Client: My target is an ArnR1-like winged helix-turn-helix domain-containing protein from Sulfolobaceae: MMSNMGIRRERIEIIYIILNGCKEGSKKTKLMYSSGLNYQVFMRYISELENLGLIKFENGSYFLTEKGEKTLELITEYMKTRNRLMEMRRYLSELLKS

The starting antibody Fv is: VH: EVKLVESGEGLVKPGGSLKLSCAASGFTFSVYPMSWVRQTPEKRLDWVAYITGLGSTTYYADTVKGRFTISRDNARNTLYLQMSSLKSEDTAMYYCTRDDNRLFYFEMDVWGTGTTVTVSS VL: DIVMTQSQKFMSTSVGDRVSVTCKASQNVFSYLAWYQQKSGQSPKVVIYSTSSRYSGVPDRFTGSGSGTDFTLTISNVQSEDLAEYFCHQDYNYPETFGGGTKLEIK

Backbone model:
């Protein structure tokens, strides 16, 4: 799957993008832009991630907590596996169609 | 600014052991997976080992499995490669590398300067 | 293991030319193909990832193409600073593997 098809995304993918964007710290506006979400939806994700203890706001930027780093590592492994499965599925679809 | 520096070079005899270190700076070390890649005297690149940012998962090339251990100390921003039962074919320049986990694709976007391991009788 | 084959070990070219470096995988690696450049005395540097995406700071004269098992790195308008060895790399499946390298020379 290529990122240019990001109009409809799973919740876990959006969480990945936000957590990954916080790896070196990120200001709210930069993080919202990278997520591709409108403000209301973005703030809902931010609130959920803060409530789960995955991100924290410090000195004008969002950073990962220790729990956030652990969660990002696991989601990264999940996303890597899912992308491989999606590419295999796309390839099989072409073979079975032609 | 982003920098990786290997150390621990050595000349060892077959069957010997050596521990390599890689000092990282200029980035948040704990959130990046890391690898060791070696370059033989014939200039062939061989991927050696991989470790996730927090160290929860490791992978090894079949040629080193059981003999090499990759590890990291995130408090010291340091990656390690413990090598044992060394063979002449392990002779190479060893690089540590940072894996960029941009979305779904990974590439080794930062490489160290390398450290030499020579296994010779 | 997935074997990555670069059939030409050396290629000669002239400044201003177009050159293509090829890489063949022993099995489908989908888009999980990168190209690394190594200049004499230096560490490798990634130039292309995900088959065709240029890494930051890489000139647009470098283009990657291909899919599945057959991949190409094309350098248009070759410059003297492009003298290097070029390696393809797959990370679709462990162990990750590199091609044998193609050394680009100016004649």
């Amino acid at each position: 799957m290529m990122s240019n098809m990001g109009i409809r995304r799973e919740r876990i993918e959006i969480i990945y993008i936000i957590l990954n964007g916080c790896k070196e710290g990120s200001k709210k506006t930069k993080l919202m832009y990278s997520s591709g979400l409108n403000y209301q939806v973005f703030m809902r994700y931010i609130s959920e991630l803060e409530n789960l203890g995955l991100i924290k706001f410090e000195n004008g930027s969002y950073f990962l907590t220790e729990k956030g780093e652990k969660t990002l590592e696991l989601i990264t492994e999940y996303m890597k596996t899912r992308n491989r499965l999606m590419e295999m599925r796309r390839y099989l679809s072409e073979l079975l169609k032609s | 600014e982003v920098k990786l520096v290997e150390s621990g070079e050595g000349l060892v005899k077959p069957g010997g052991s050596l521990k390599l270190s890689c000092a990282a700076s200029g980035f948040t070390f704990s959130v990046y997976p890391m690898s060791w890649v070696r370059q033989t005297p014939e200039k062939r690149l061989d991927w050696v080992a991989y470790i996730t940012g927090l160290g929860s998962t490791t992978y090894y090339a079949d040629t080193v499995k059981g003999r090499f251990t990759i590890s990291r100390d995130n408090a010291r921003n340091t990656l390690y490669l413990q090598m044992s039962s060394l063979k002449s074919e392990d002779t190479a320049m060893y690089y540590c590398t940072r894996d960029d986990n941009r979305l779904f694709y990974f590439e080794m976007d930062v490489w160290g300067t390398g450290t030499t391991v020579t296994v010779s009788s | 293991d997935i074997v990555m084959t670069q059939s030409q070990k050396f290629m000669s070219t002239s400044v201003g030319d177009r050159v293509s470096v090829t890489c063949k995988a022993s099995q489908n690696v989908f888009s999980y193909l990168a190209w690394y450049q190594q200049k004499s005395g230096q560490s490798p540097k990634v130039v292309i990832y995900s088959t065709s995406s240029r890494y930051s700071g890489v000139p647009d004269r470098f283009t990657g193409s291909g899919s599945g098992t057959d991949f190409t790195l094309t350098i248009s308008n070759v410059q003297s600073e492009d003298l290097a060895e070029y390696f393809c790399h797959q990370d679709y499946n462990y162990p990750e593997t590199f091609g044998g390298g193609t050394k680009l020379e100016i004649k």

How does it sit?

Consultant: Mostly against charged helices. The structures and binding effects here are all computed, not measured. Numbering runs sequentially along each chain, and residues without VH or VL belong to the target. VH CDR-H1 meets K23, E24 and E69, while CDR-H2 gathers hydrogen bonds around E73. CDR-H3 reaches Y16, M79 and K80, and the VL loops cover R84, E87, M88 and Y91.

Client: What happens with VH L54I+F104L?

Consultant: It is predicted to bind better and becomes the working design. In CDR-H2, VH I54 keeps K70 and E73 but leaves E69. In CDR-H3, VH L104 stays against M79, trading E13 and N83 for Y16 and K80. Both remain hydrophobic, so shape may matter, though neither can take the credit alone.

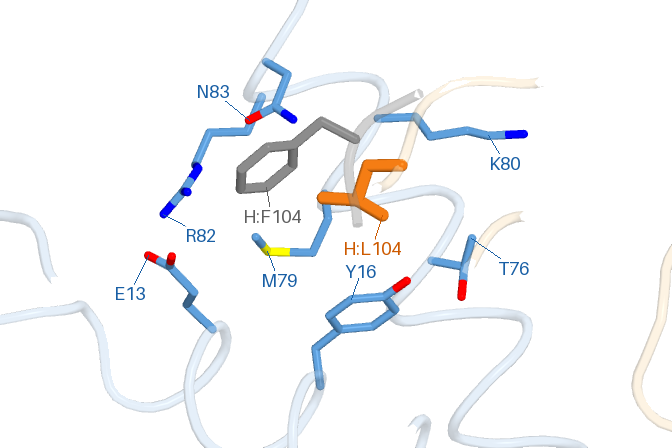
VH F104L near target Y16, M79 and K80, with the old side chain gray, the new one orange and target residues blue. These views use one predicted model apiece and draw its polar contacts as dashes; the text goes by what most predictions agree on, which may be fewer bonds.

Client: And VH S30K + VL Y32D?

Consultant: That pair is much less likely to bind, by the model, and has no reliable placement. VH S30 hydrogen-bonds to E69 in the working design, and VL Y32 lies against R84 and E87. Replacing that ring with an acid near E87 may be costly.

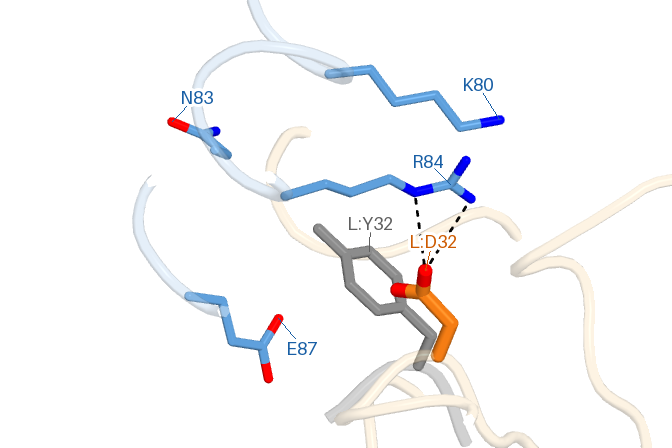
VL Y32D near target R84 and E87.

Client: How about VH Y32F+S56I?

Consultant: Predicted binding is far worse, and the arrangement is uncertain. Both changes remove a hydroxyl: VH Y32 bonds to E24, and VH S56 to E73. Either loss could contribute.

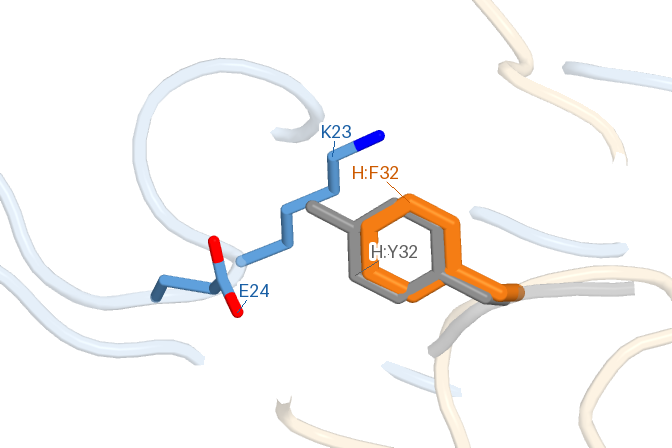
VH Y32F beside target K23 and E24.

Client: What does VH L104F+F106Y do?

Consultant: This design is predicted to bind worse. It restores a ring where VH L104 meets Y16, M79 and K80, and adds a hydroxyl to VH F106, which rests against K80. Without a dependable structure, the cause stays open.

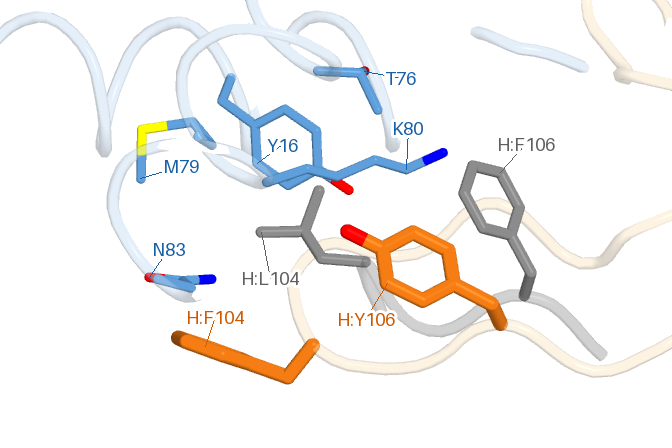
VH L104F+F106Y near target Y16, M79 and K80.

Client: And VH N101Y+L104Q?

Consultant: The model makes binding much less likely and settles on no clear position. VH N101 hydrogen-bonds to Y16 and K23, where a bulky ring may not fit. Glutamine also puts a polar group in place of a hydrophobic contact with M79.

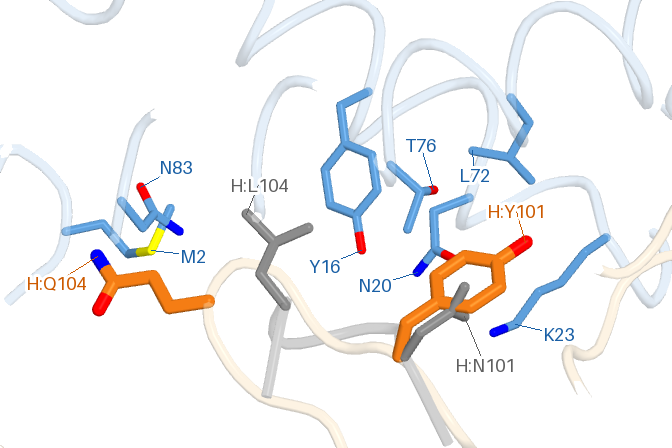
VH N101Y+L104Q near target Y16, K23 and T76.

Client: What about VH I54V + VL F30M?

Consultant: It is predicted to bind far worse, with no trustworthy new contacts to read. Valine shortens the side chain against K70 and E73, while methionine replaces the CDR-L1 ring spanning E87, M88 and Y91. Both may give up useful surface.

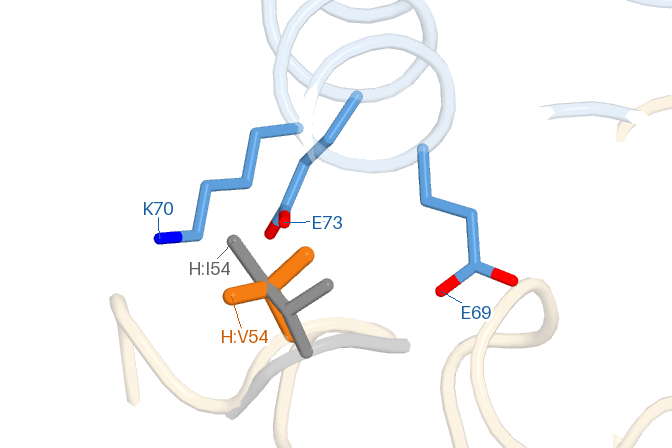
VH I54V near target E69, K70 and E73.

Client: How does VH G55L+L104Y fare?

Consultant: Binding is more likely, by the model, so this is now the working design. VH G55 hardly reaches E73, whereas leucine nestles against K70, E73 and L74 and adds a backbone hydrogen bond to E73. VH Y104 keeps M79 and swaps Y16 and K80 for N83. The newly covered surface around L74 plausibly helps, though the changes come together.

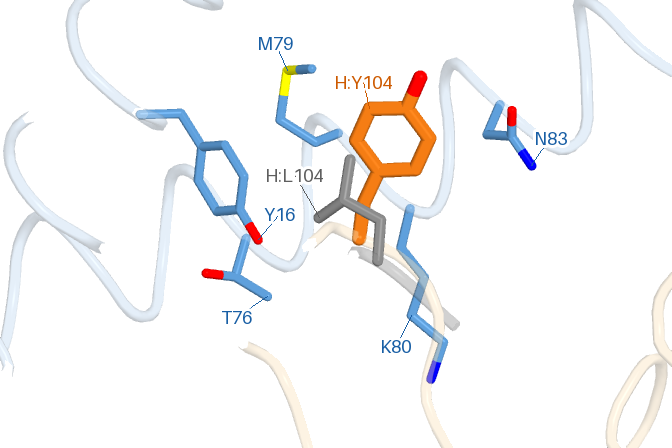
VH L104Y near target M79 and N83.

Client: And VH S56G + VL T51A?

Consultant: The pair is predicted to bind worse. Serine and glycine at VH 56 both only graze E73, and neither residue at VL 51 holds a lasting contact. The contacts don't explain the drop.

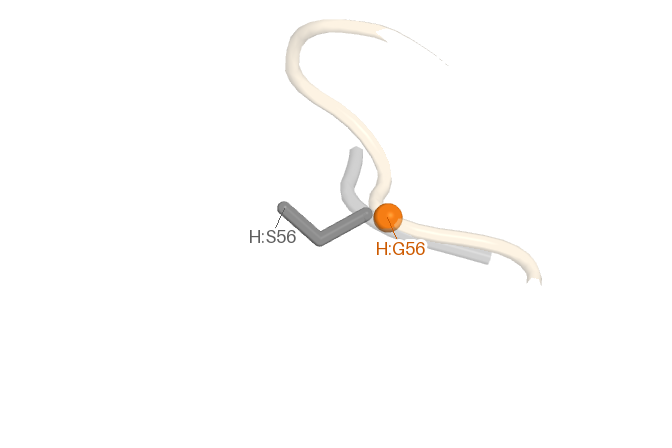
VH S56G, with no target residue close enough to show.

Client: What comes of VL N28G+S31R?

Consultant: It is less likely to bind, by the model. VL R31 turns a hydrogen bond with E87 into a salt bridge but sits near R90, so repulsion may offset the attraction. VL G28 also gives up a faint touch on Y91.

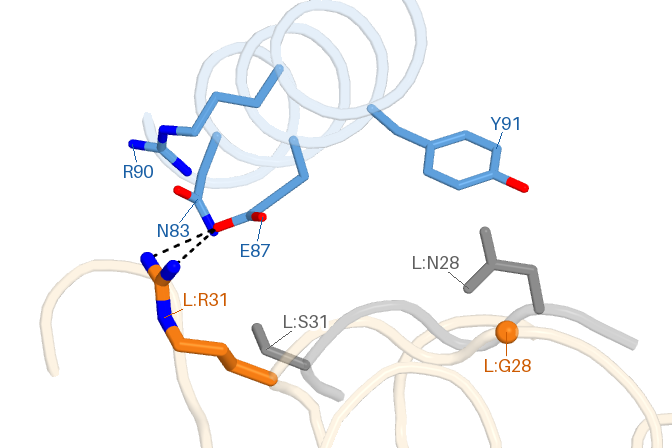
VL N28G+S31R near target E87, R90 and Y91.

Client: And VH L55R + VL Y92N?

Consultant: Predicted binding is worse. VH R55 forms salt bridges with E73 and E77 but loses K70. VL N92 keeps the backbone hydrogen bond to R84 without the ring lying against it. The new charge pairs apparently don't repay the lost packing.

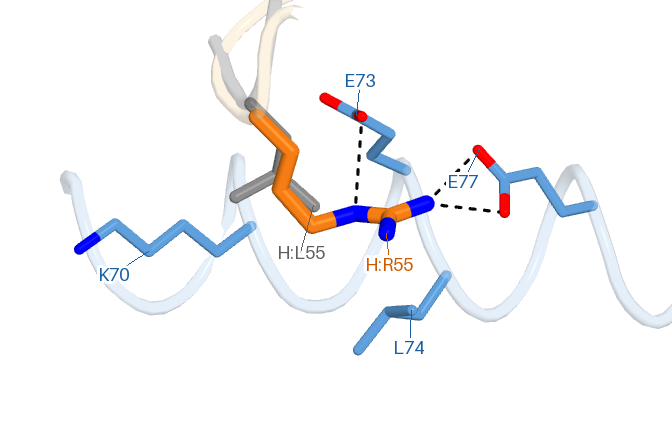
VH L55R among target K70, E73, L74 and E77.

Client: What about VH T28K+T57K?

Consultant: This one is predicted to bind better and takes over as the working design. VH K28 gives up threonine's hydrogen bonds to K23 and E24, apart from its own backbone bond to E24, and gains a salt bridge with E69. VH K57 pairs with E77, where threonine has no steady partner. Both lysines complement this acidic surface, which probably helps.

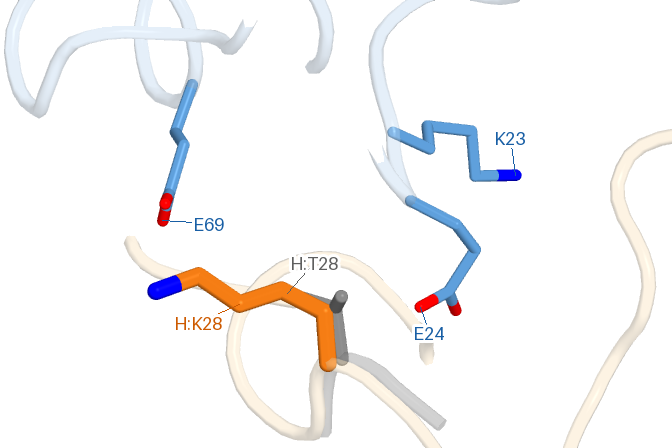
VH T28K near target K23, E24 and E69.

Client: How about VH D99H+Y104G?

Consultant: By the model, binding is less likely. VH 99 has no regular target contact either way. VH Y104 by now touches Y16, M79 and N83 and hydrogen-bonds to E13. Glycine loses all of that, the likelier cause.

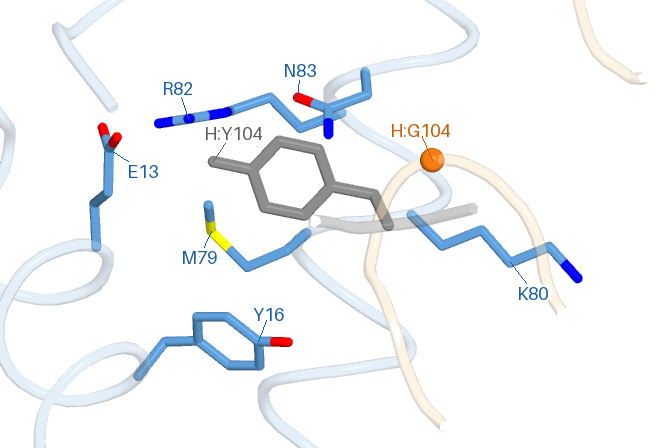
VH Y104G near target E13, Y16, M79 and N83.

Client: And VH T52E+I54N?

Consultant: That design is predicted to bind far worse. VH E52 replaces a hydrogen bond to E73 with a negative charge near E73 and E77, which should repel it. VH N54 hydrogen-bonds to E69 but loses isoleucine's snug contact with E66 and E69.

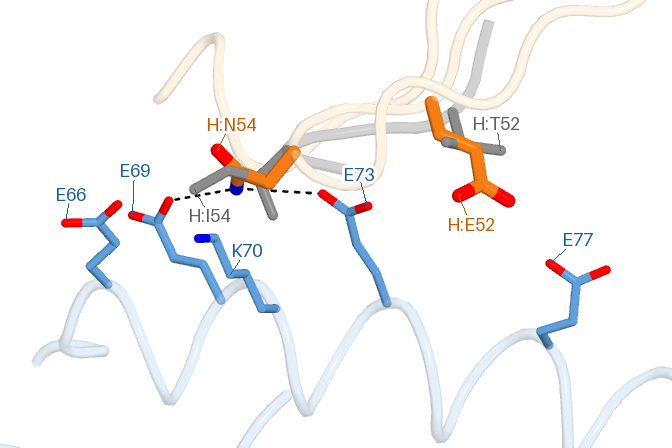
VH T52E+I54N near target E69, E73 and E77.

Client: What does VH I54L+Y104F give?

Consultant: A design much less likely to bind, by the model. Both positions return to their starting residues. VH L54 loses E69, VH F104 keeps the ring contacts but lacks the hydrogen bond to E13, and the salt bridge from VH K57 to E77 disappears. Even conservative changes can apparently unsettle their neighbors.

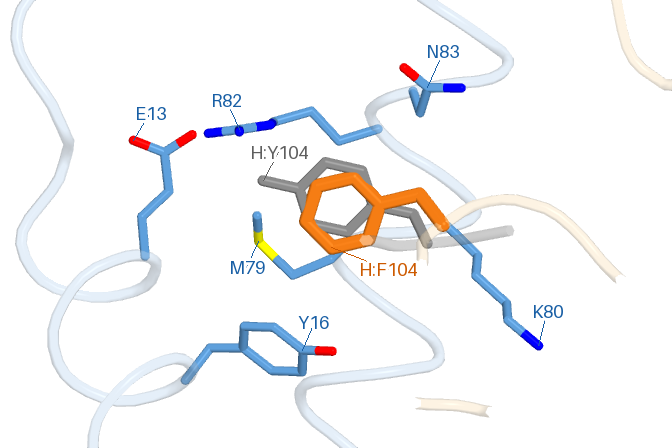
VH Y104F near target E13, Y16, M79 and N83.

Client: And VH S56Y+L103D?

Consultant: It is predicted to bind better and is kept as the working design. VH 56 still only skims E73, and VH 103 goes from brushing Y16 to brushing N83, so direct contacts explain little. Elsewhere, VH Y105 gains a hydrogen bond to N83 and VL Y32 settles against E87, while VH I54 loses E66 and VH Y104 loses E13. The benefit may be indirect.

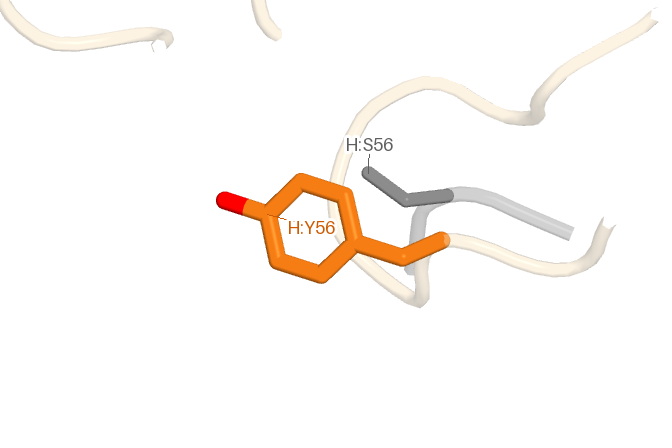
VH S56Y, with no target residue near enough to be drawn.

Client: Which design is best overall?

Consultant: That last one, carrying VH T28K+L54I+G55L+S56Y+T57K+L103D+F104Y with VL unchanged. It is predicted to bind far better than the start, with a confidently modelled interface. Its sequence is: VH: EVKLVESGEGLVKPGGSLKLSCAASGFKFSVYPMSWVRQTPEKRLDWVAYITGILYKTYYADTVKGRFTISRDNARNTLYLQMSSLKSEDTAMYYCTRDDNRDYYFEMDVWGTGTTVTVSS VL: DIVMTQSQKFMSTSVGDRVSVTCKASQNVFSYLAWYQQKSGQSPKVVIYSTSSRYSGVPDRFTGSGSGTDFTLTISNVQSEDLAEYFCHQDYNYPETFGGGTKLEIK

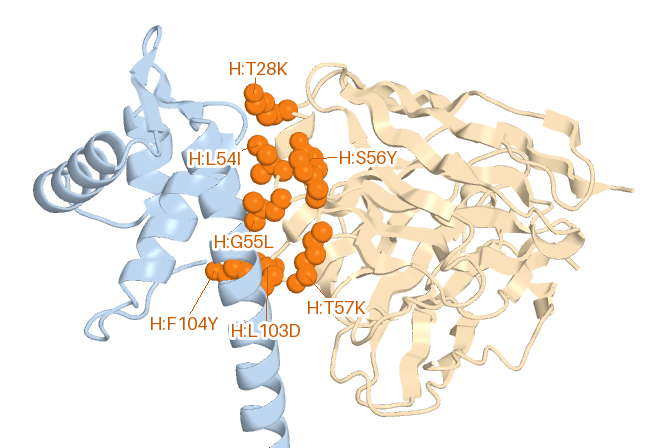
The final complex, target pale blue and binder pale orange, with side chains that differ from the start as orange spheres.

Client: So what does this target want from a binder?

Consultant: The predictions favor lysines at VH 28 and 57 for E69 and E77, with hydrogen bonds to E24, E69 and E73 from VH Y32, S30 and T52. They favor hydrophobic VH I54 and L55 over the stretch from E69 to L74, and tyrosine at VH 104 against Y16, M79 and N83. VH N101, Y105 and F106 complete the CDR-H3 contact, while the rings of VL F30, Y32 and Y92 cover the helix from R84 to Y91.

They disfavor an acid facing E73 and E77, a positive charge near R90, and stripping away contacting rings or hydrophobic side chains, even when a salt bridge appears in exchange. Because the changes come in pairs, each single-position preference remains an inference.